The target is a viral A-type inclusion protein from the Bacteroidota/Chlorobiota group, or possibly one domain of it.

Target sequence: MRLIFLYVFILISCESKVDTHQSNMELLDDVVNIHDELMVKMKDLKSLKNELTQDGVEPDNQLILELDNARSSMMKFMKKFSEDFQFDKYPMDRESYQDIDEKGLSIVNDKLKGQKKIVLEVSELFETSIANAEAAIKN

Starting nanobody, numbered sequentially along the chain: EVKLVESGGGLVQPGGSLRLSCAASGSISGFFFVGWYRQTPGKQRDLVADIDLFGFKNYGDSVKGRFTISRDNTKNTVYLQMNSLKPEDTAVYYCYGAMHYDEQYWGQGTQVTVSS

Co-folded model of the target and the binder:
Amino acid sequence: MRLIFLYVFILISCESKVDTHQSNMELLDDVVNIHDELMVKMKDLKSLKNELTQDGVEPDNQLILELDNARSSMMKFMKKFSEDFQFDKYPMDRESYQDIDEKGLSIVNDKLKGQKKIVLEVSELFETSIANAEAAIKN
Amino acid sequence: EVKLVESGGGLVQPGGSLRLSCAASGSISGFFFVGWYRQTPGKQRDLVADIDLFGFKNYGDSVKGRFTISRDNTKNTVYLQMNSLKPEDTAVYYCYGAMHYDEQYWGQGTQVTVSS
Repeated sequence: MRLIFLYVFILISCESKVDTHQSNMELLDDVVNIHDELMVKMKDLKSLKNELTQDGVEPDNQLILELDNARSSMMKFMKKFSEDFQFDKYPMDRESYQDIDEKGLSIVNDKLKGQKKIVLEVSELFETSIANAEAAIKN
Repeated sequence: EVKLVESGGGLVQPGGSLRLSCAASGSISGFFFVGWYRQTPGKQRDLVADIDLFGFKNYGDSVKGRFTISRDNTKNTVYLQMNSLKPEDTAVYYCYGAMHYDEQYWGQGTQVTVSS
């Protein structure tokens, strides 16, 4: 009876570790995909700001401030990510999860959830600032 | 303090290939961007390619499809594979790294000459 419970506990712990790693890889993929989309749009922030400025919009106008805030928020996201993770270590080095215990994988999971929340907020700032600037230029 | 050292430059015929290397004396894991600029005499340095901390790659328009940037995670080294080289690719190629707060690090440059 005790040996049977020990074997079940070992199997459950192994499956939990694999599940946590898979969740980490999904979260990392989400963060990276959103980051890549935002990097493509960085030139749009600059181009829209330049066009508004040429149209006589002042630097303290809300449209300009929102474009600048979106760019600044992207830089802050990248800084925060670099403080939490190293390029050559888990989770960026995906294959090294086998050397990490369940507690370590769970800590990475919590950090990636935080990073996903941050990059989604940055994405919303891009969407809003771009849409507002584009609407103003069309009028 | 991080030092960046380029190697792999030289003379090559049009249509040829070169591989540039940039070795860092310390960790590059904190760089927002690391990559390559090039400069011809009397002109500003132009972006050739860079790679960010997420692996997103940027290329200058004139080199897209011909050049490939990569990094080796274990060697703190960035590579530039240059294929289908043209005379207009002749320049001094500088490795650079950028950290937040406008901190920039530059190598001393390596000459690439594309000539028949």

All structures described here, and all gains, losses and neutral effects, are computed estimates rather than measurements.

## Design 1: D52N/L53F

Both swaps lie in the nanobody's CDR2, where D52 hydrogen-bonds to target H35 and L53 rests against target F81 and S82. The design is predicted to bind more weakly than the starting nanobody, which remains the incumbent.

N52 loses the hydrogen bond and only grazes target F87, while F53 meets target M78 and F81. The pose shifts: new contacts form, including a hydrogen bond from the backbone of binder S29 to target S82, but binder F32, F33 and F54 lose target K79, M39 and F77, respectively. Either the lost bond or the bulkier ring could be responsible.

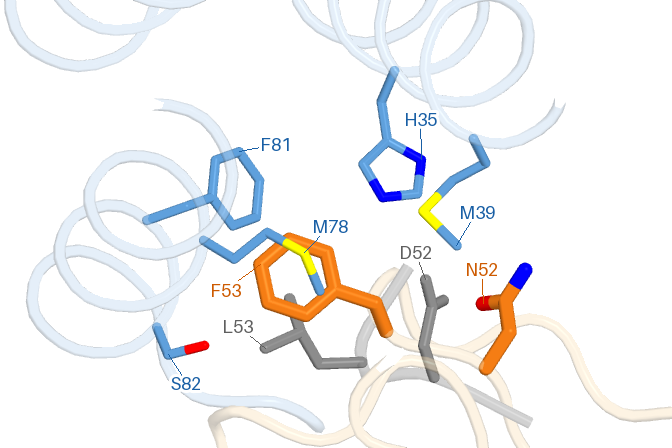
D52N/L53F near target H35, M78, F81 and S82, with old side chains in gray, new ones in orange and target residues in blue. These views use one predicted model apiece and draw its polar contacts as dashes; the text counts only contacts that most of the models share.

## Design 2: F33Y

This swap adds a hydroxyl to F33, a CDR1 residue lying against target M39. Predicted affinity is lower.

Y33 contacts target M75 instead. A polar tip may be poorly accommodated among these methionines, drawing the ring away from its original partner.

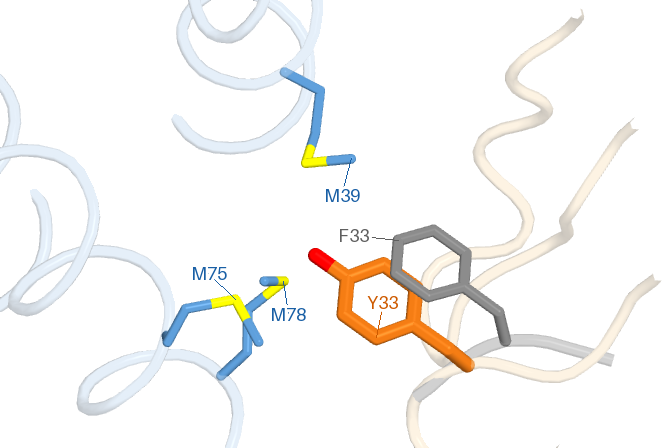
F33Y with target M39, M75 and M78.

## Design 3: D52Y/F54L

Alongside D52, the partner of target H35, this design changes F54, whose CDR2 ring sits against target V32, H35, F77 and F81. The modelled interface deteriorates sharply.

No reliable pose emerges. Replacing a small hydrogen-bonding acid with a large ring could disrupt the fit, but the effects of the swaps cannot be separated here.

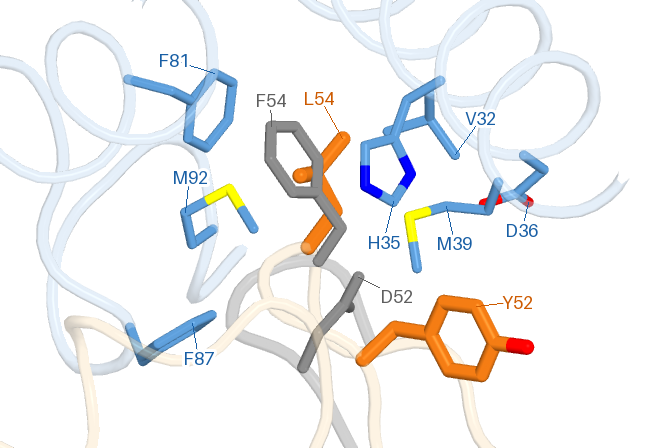
D52Y/F54L near target V32, H35, M39 and F81.

## Design 4: D52E/L53Y

Here the acid bonded to target H35 is lengthened, and the leucine against target F81 and S82 becomes aromatic. The pair is predicted to destabilize the complex severely.

The binder cannot be placed with confidence. Glutamate keeps the charge, so charge alone is evidently insufficient in this pairing; its extra reach or the bulk of Y53 may spoil the geometry.

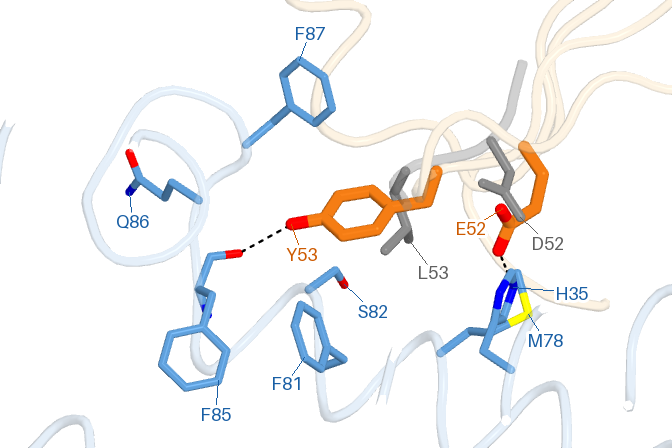
D52E/L53Y near target H35, F81, S82 and F87.

## Design 5: F54V

Valine replaces the ring that contacts target V32, H35, F77 and F81. This design is predicted to bind much more weakly.

Its pose is uncertain, but the single swap shows that position 54 matters. Valine is hydrophobic yet probably too short to reach the target's aromatic residues.

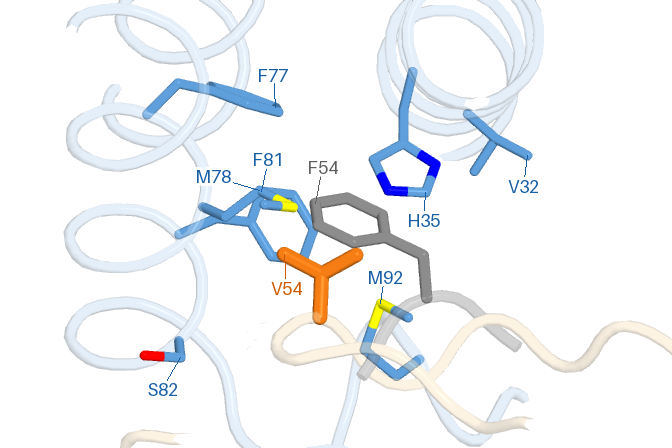
F54V with target V32, H35, F77 and F81.

## Design 6: F54H

The same phenylalanine, in its largely nonpolar site beside target F77 and F81, now becomes histidine. Predicted affinity is far lower.

Again there is no dependable pose. A ring as such does not suffice, and the results at this position suggest a need for both reach and hydrophobicity.

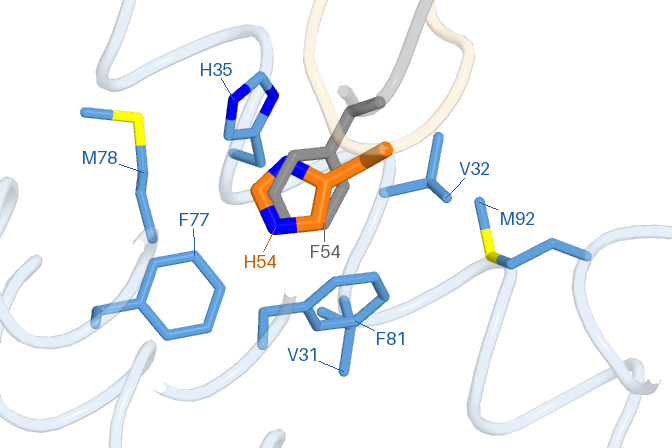
F54H with target V32, H35, F77 and F81.

## Design 7: F32Q/F56S

Two aromatic residues become polar: F32 in CDR1, which touches target M78 and K79, and F56 in CDR2, which covers target H35, D36, M39 and V40. The modelled interface deteriorates, leaving the starting nanobody as the incumbent.

The new contacts cannot be assigned reliably. Loss of nonpolar surface is a plausible cause, though its division between the two positions is unknown.

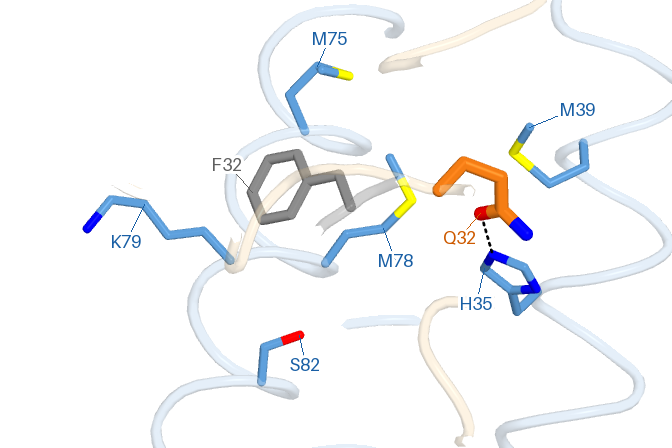
F32Q, one of the two swaps, with target M75, M78 and K79.

## Design 8: F32A/H100F

Alanine replaces F32, which lies against target M78 and K79, while phenylalanine replaces H100, a CDR3 residue that also touches K79. The design is predicted to bind much more tightly and becomes the incumbent.

A32 only brushes target M78, and F100 now contacts both M78 and K79. Binder D102 gains a salt bridge to target R71, while binder F56 loses target H35 and the framework's own R71 loses target F87. Shrinking residue 32 may make room for a better-placed ring from CDR3, although neither swap is tested alone.

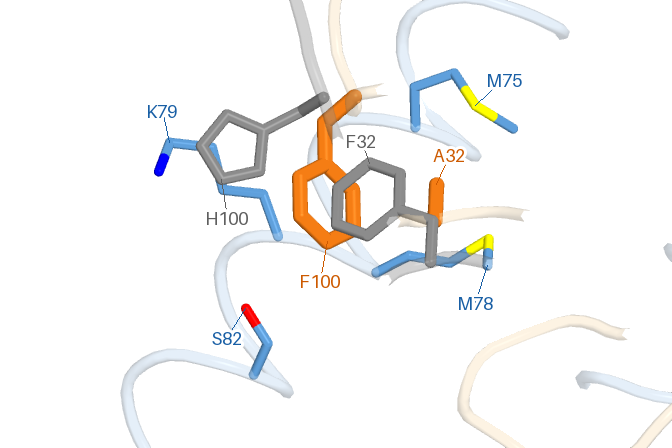
F32A/H100F with target M75, M78, K79 and S82.

## Design 9: D52M/F100Y

In the incumbent, D52 hydrogen-bonds to target H35 and also touches M78, while F100 lies against target M78 and K79. With methionine and tyrosine in their places, predicted affinity is much lower.

No trustworthy pose is found. Methionine cannot reproduce the aspartate's hydrogen bond, and the tyrosine hydroxyl may be awkward in a nonpolar contact. Every design that alters D52 has fared worse, but always with a second swap.

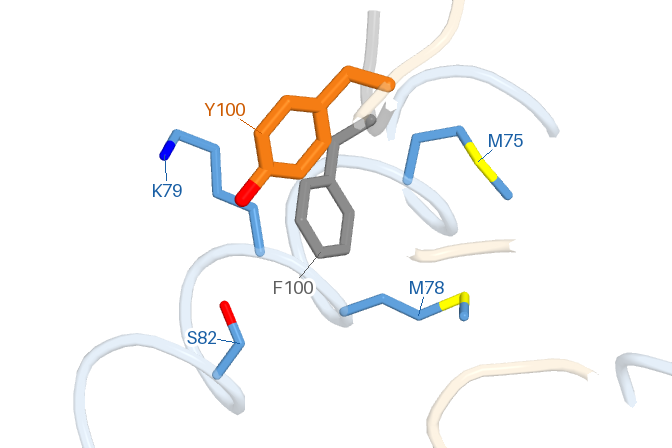
F100Y, laid onto the incumbent's pose, with target M75, M78 and K79.

## Design 10: Y101D

Y101 in CDR3 rests against target K76 and K79. Exchanging it for aspartate is predicted to stabilize the complex, and this design takes over as the incumbent.

D101 makes no persistent contact with the target, so direct contacts do not explain the gain. A negative charge near the two lysines may offer longer-range attraction.

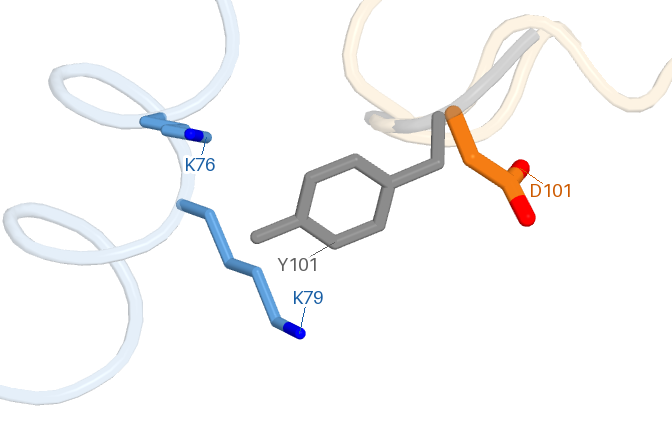
Y101D with target K76 and K79.

## Design 11: F56S/M99D

In the incumbent, F56 spans target H35, D36, M39 and V40, whereas M99 in CDR3 only skims target M75. The modelled interface deteriorates markedly with these swaps.

S56 retains just faint contact with target H35, D36 and M39, and D99 stays marginal to M75. Removing the broad ring is the likelier cause, in keeping with design 7, though a penalty from the new charge cannot be excluded.

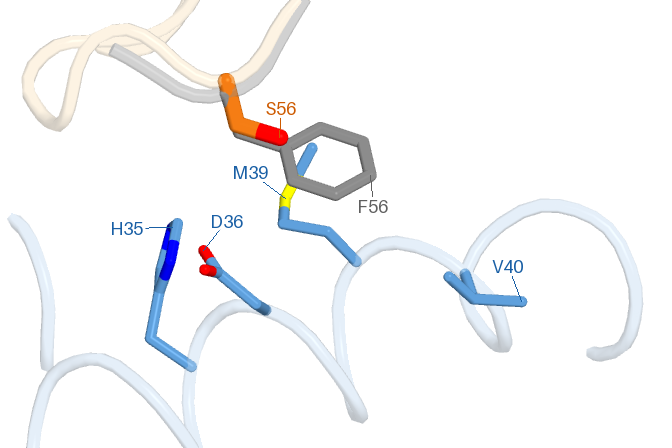
F56S with target H35, D36, M39 and V40.

## Design 12: F54L/A98L

Leucine replaces both F54, which contacts target V32, H35, F77 and F81, and A98, a CDR3 residue with no lasting target contact. Predicted affinity is higher, making this the new incumbent.

L54 gives up target V32 but keeps H35, F77 and F81, while L98 reaches target M75. The added hydrophobic contact may account for the gain, though it is not isolated. Leucine, longer than valine and less polar than histidine, is at least tolerated at 54 here, which points toward D52Y as the difficulty in design 3.

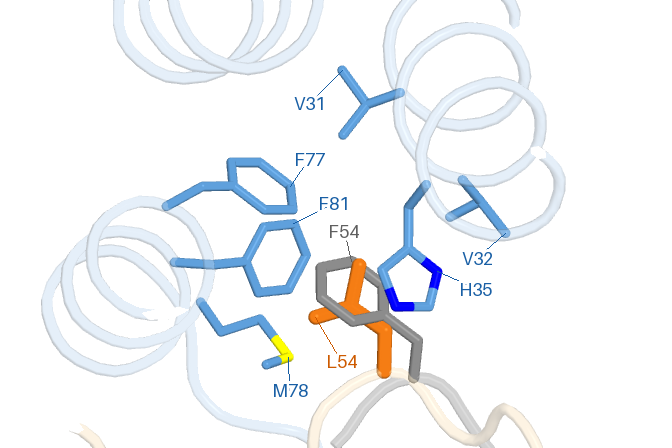
F54L with target V32, H35, F77 and F81.

## Design 13: L98Y

Tyrosine replaces the leucine that rests on target M75. The swap is predicted to destabilize the complex substantially.

Y98 keeps the M75 contact and adds a hydrogen bond to target R71, but binder L54 loses target F77. The larger side chain may displace the binder enough to loosen CDR2, at a cost the new bond does not repay.

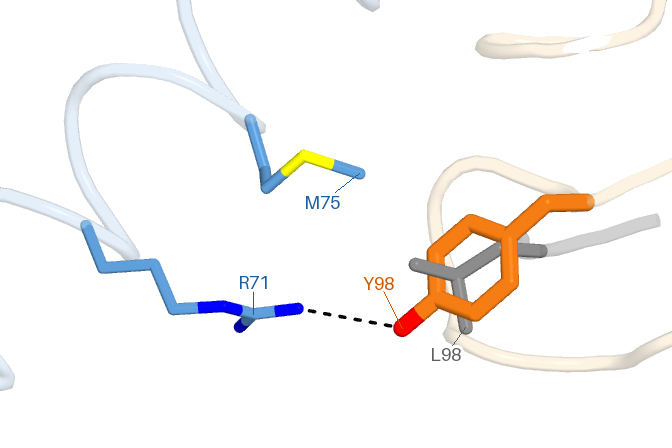
L98Y with target R71 and M75.

## Design 14: L98P

The same leucine, the partner of target M75, becomes proline. This design is predicted to bind far more weakly than the incumbent.

P98 has no sustained contact with the target. Proline lacks leucine's reach and also restricts the backbone, which may distort CDR3.

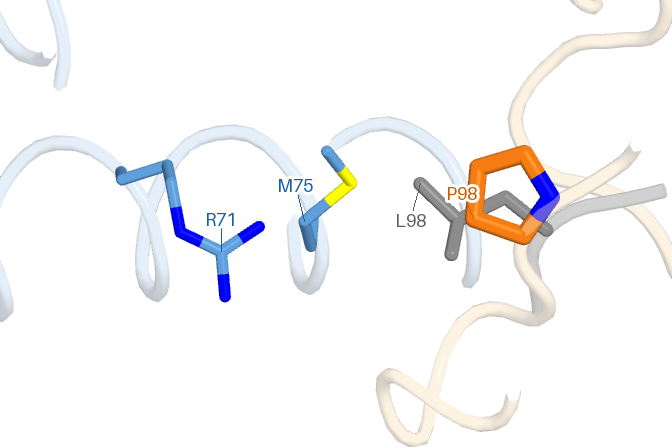
L98P with target R71 and M75.

## Design 15: F33M/F100V

These swaps remove two rings that share target M78: F33, which also touches target M39, and F100, which also touches target K79. Predicted affinity is much lower, and the incumbent stands.

M33 retains only target M39, V100 contacts target M75 and K79, and binder F56 picks up target H35. Neither new residue reaches target M78, suggesting that coverage of this methionine matters, although the swaps are not separated.

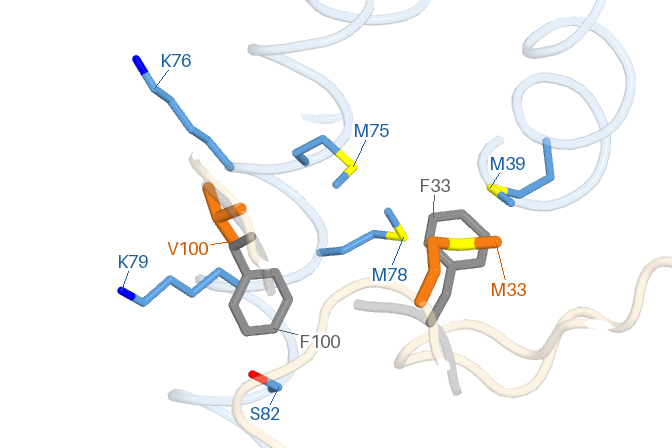
F33M/F100V with target M39, M75, M78 and K79.

## What the target asks of a binder

The best overall is design 12, which carries F32A/F54L/A98L/H100F/Y101D. It has a confidently modelled interface and is predicted to bind much more tightly than the starting nanobody.

Its sequence is: EVKLVESGGGLVQPGGSLRLSCAASGSISGFAFVGWYRQTPGKQRDLVADIDLLGFKNYGDSVKGRFTISRDNTKNTVYLQMNSLKPEDTAVYYCYGLMFDDEQYWGQGTQVTVSS

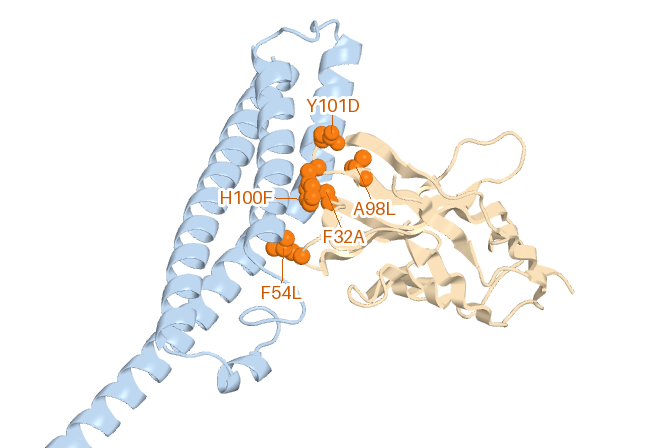
The whole final complex, with the target in pale blue, the binder in pale orange and side chains that differ from the start as orange spheres.

The predictions favor close hydrophobic coverage of a mostly helical surface rich in methionine and phenylalanine. In CDR2, they favor leucine at 53 against target M78, S82 and F87, leucine or phenylalanine at 54 against target H35, F77 and F81, and phenylalanine at 56 over target D36, M39 and V40. Binder F33 and F100 share target M78, while L98 and the small A32 meet target M75. Framework N73 adds a contact with target F87.

Acidic binder residues complement this packing: D52 hydrogen-bonds to target H35, D102 forms a salt bridge with target R71, and aspartate is preferred to tyrosine at 101, near the target's lysines.

Single swaps argue against tyrosine at 33, valine or histidine at 54, and tyrosine or proline at 98. Paired swaps argue less directly against replacing D52, placing a ring at 53, shrinking F56 or exchanging F100 for tyrosine or valine. Overall, the predictions favor nonpolar side chains large enough to reach their partners without disturbing the neighboring contacts.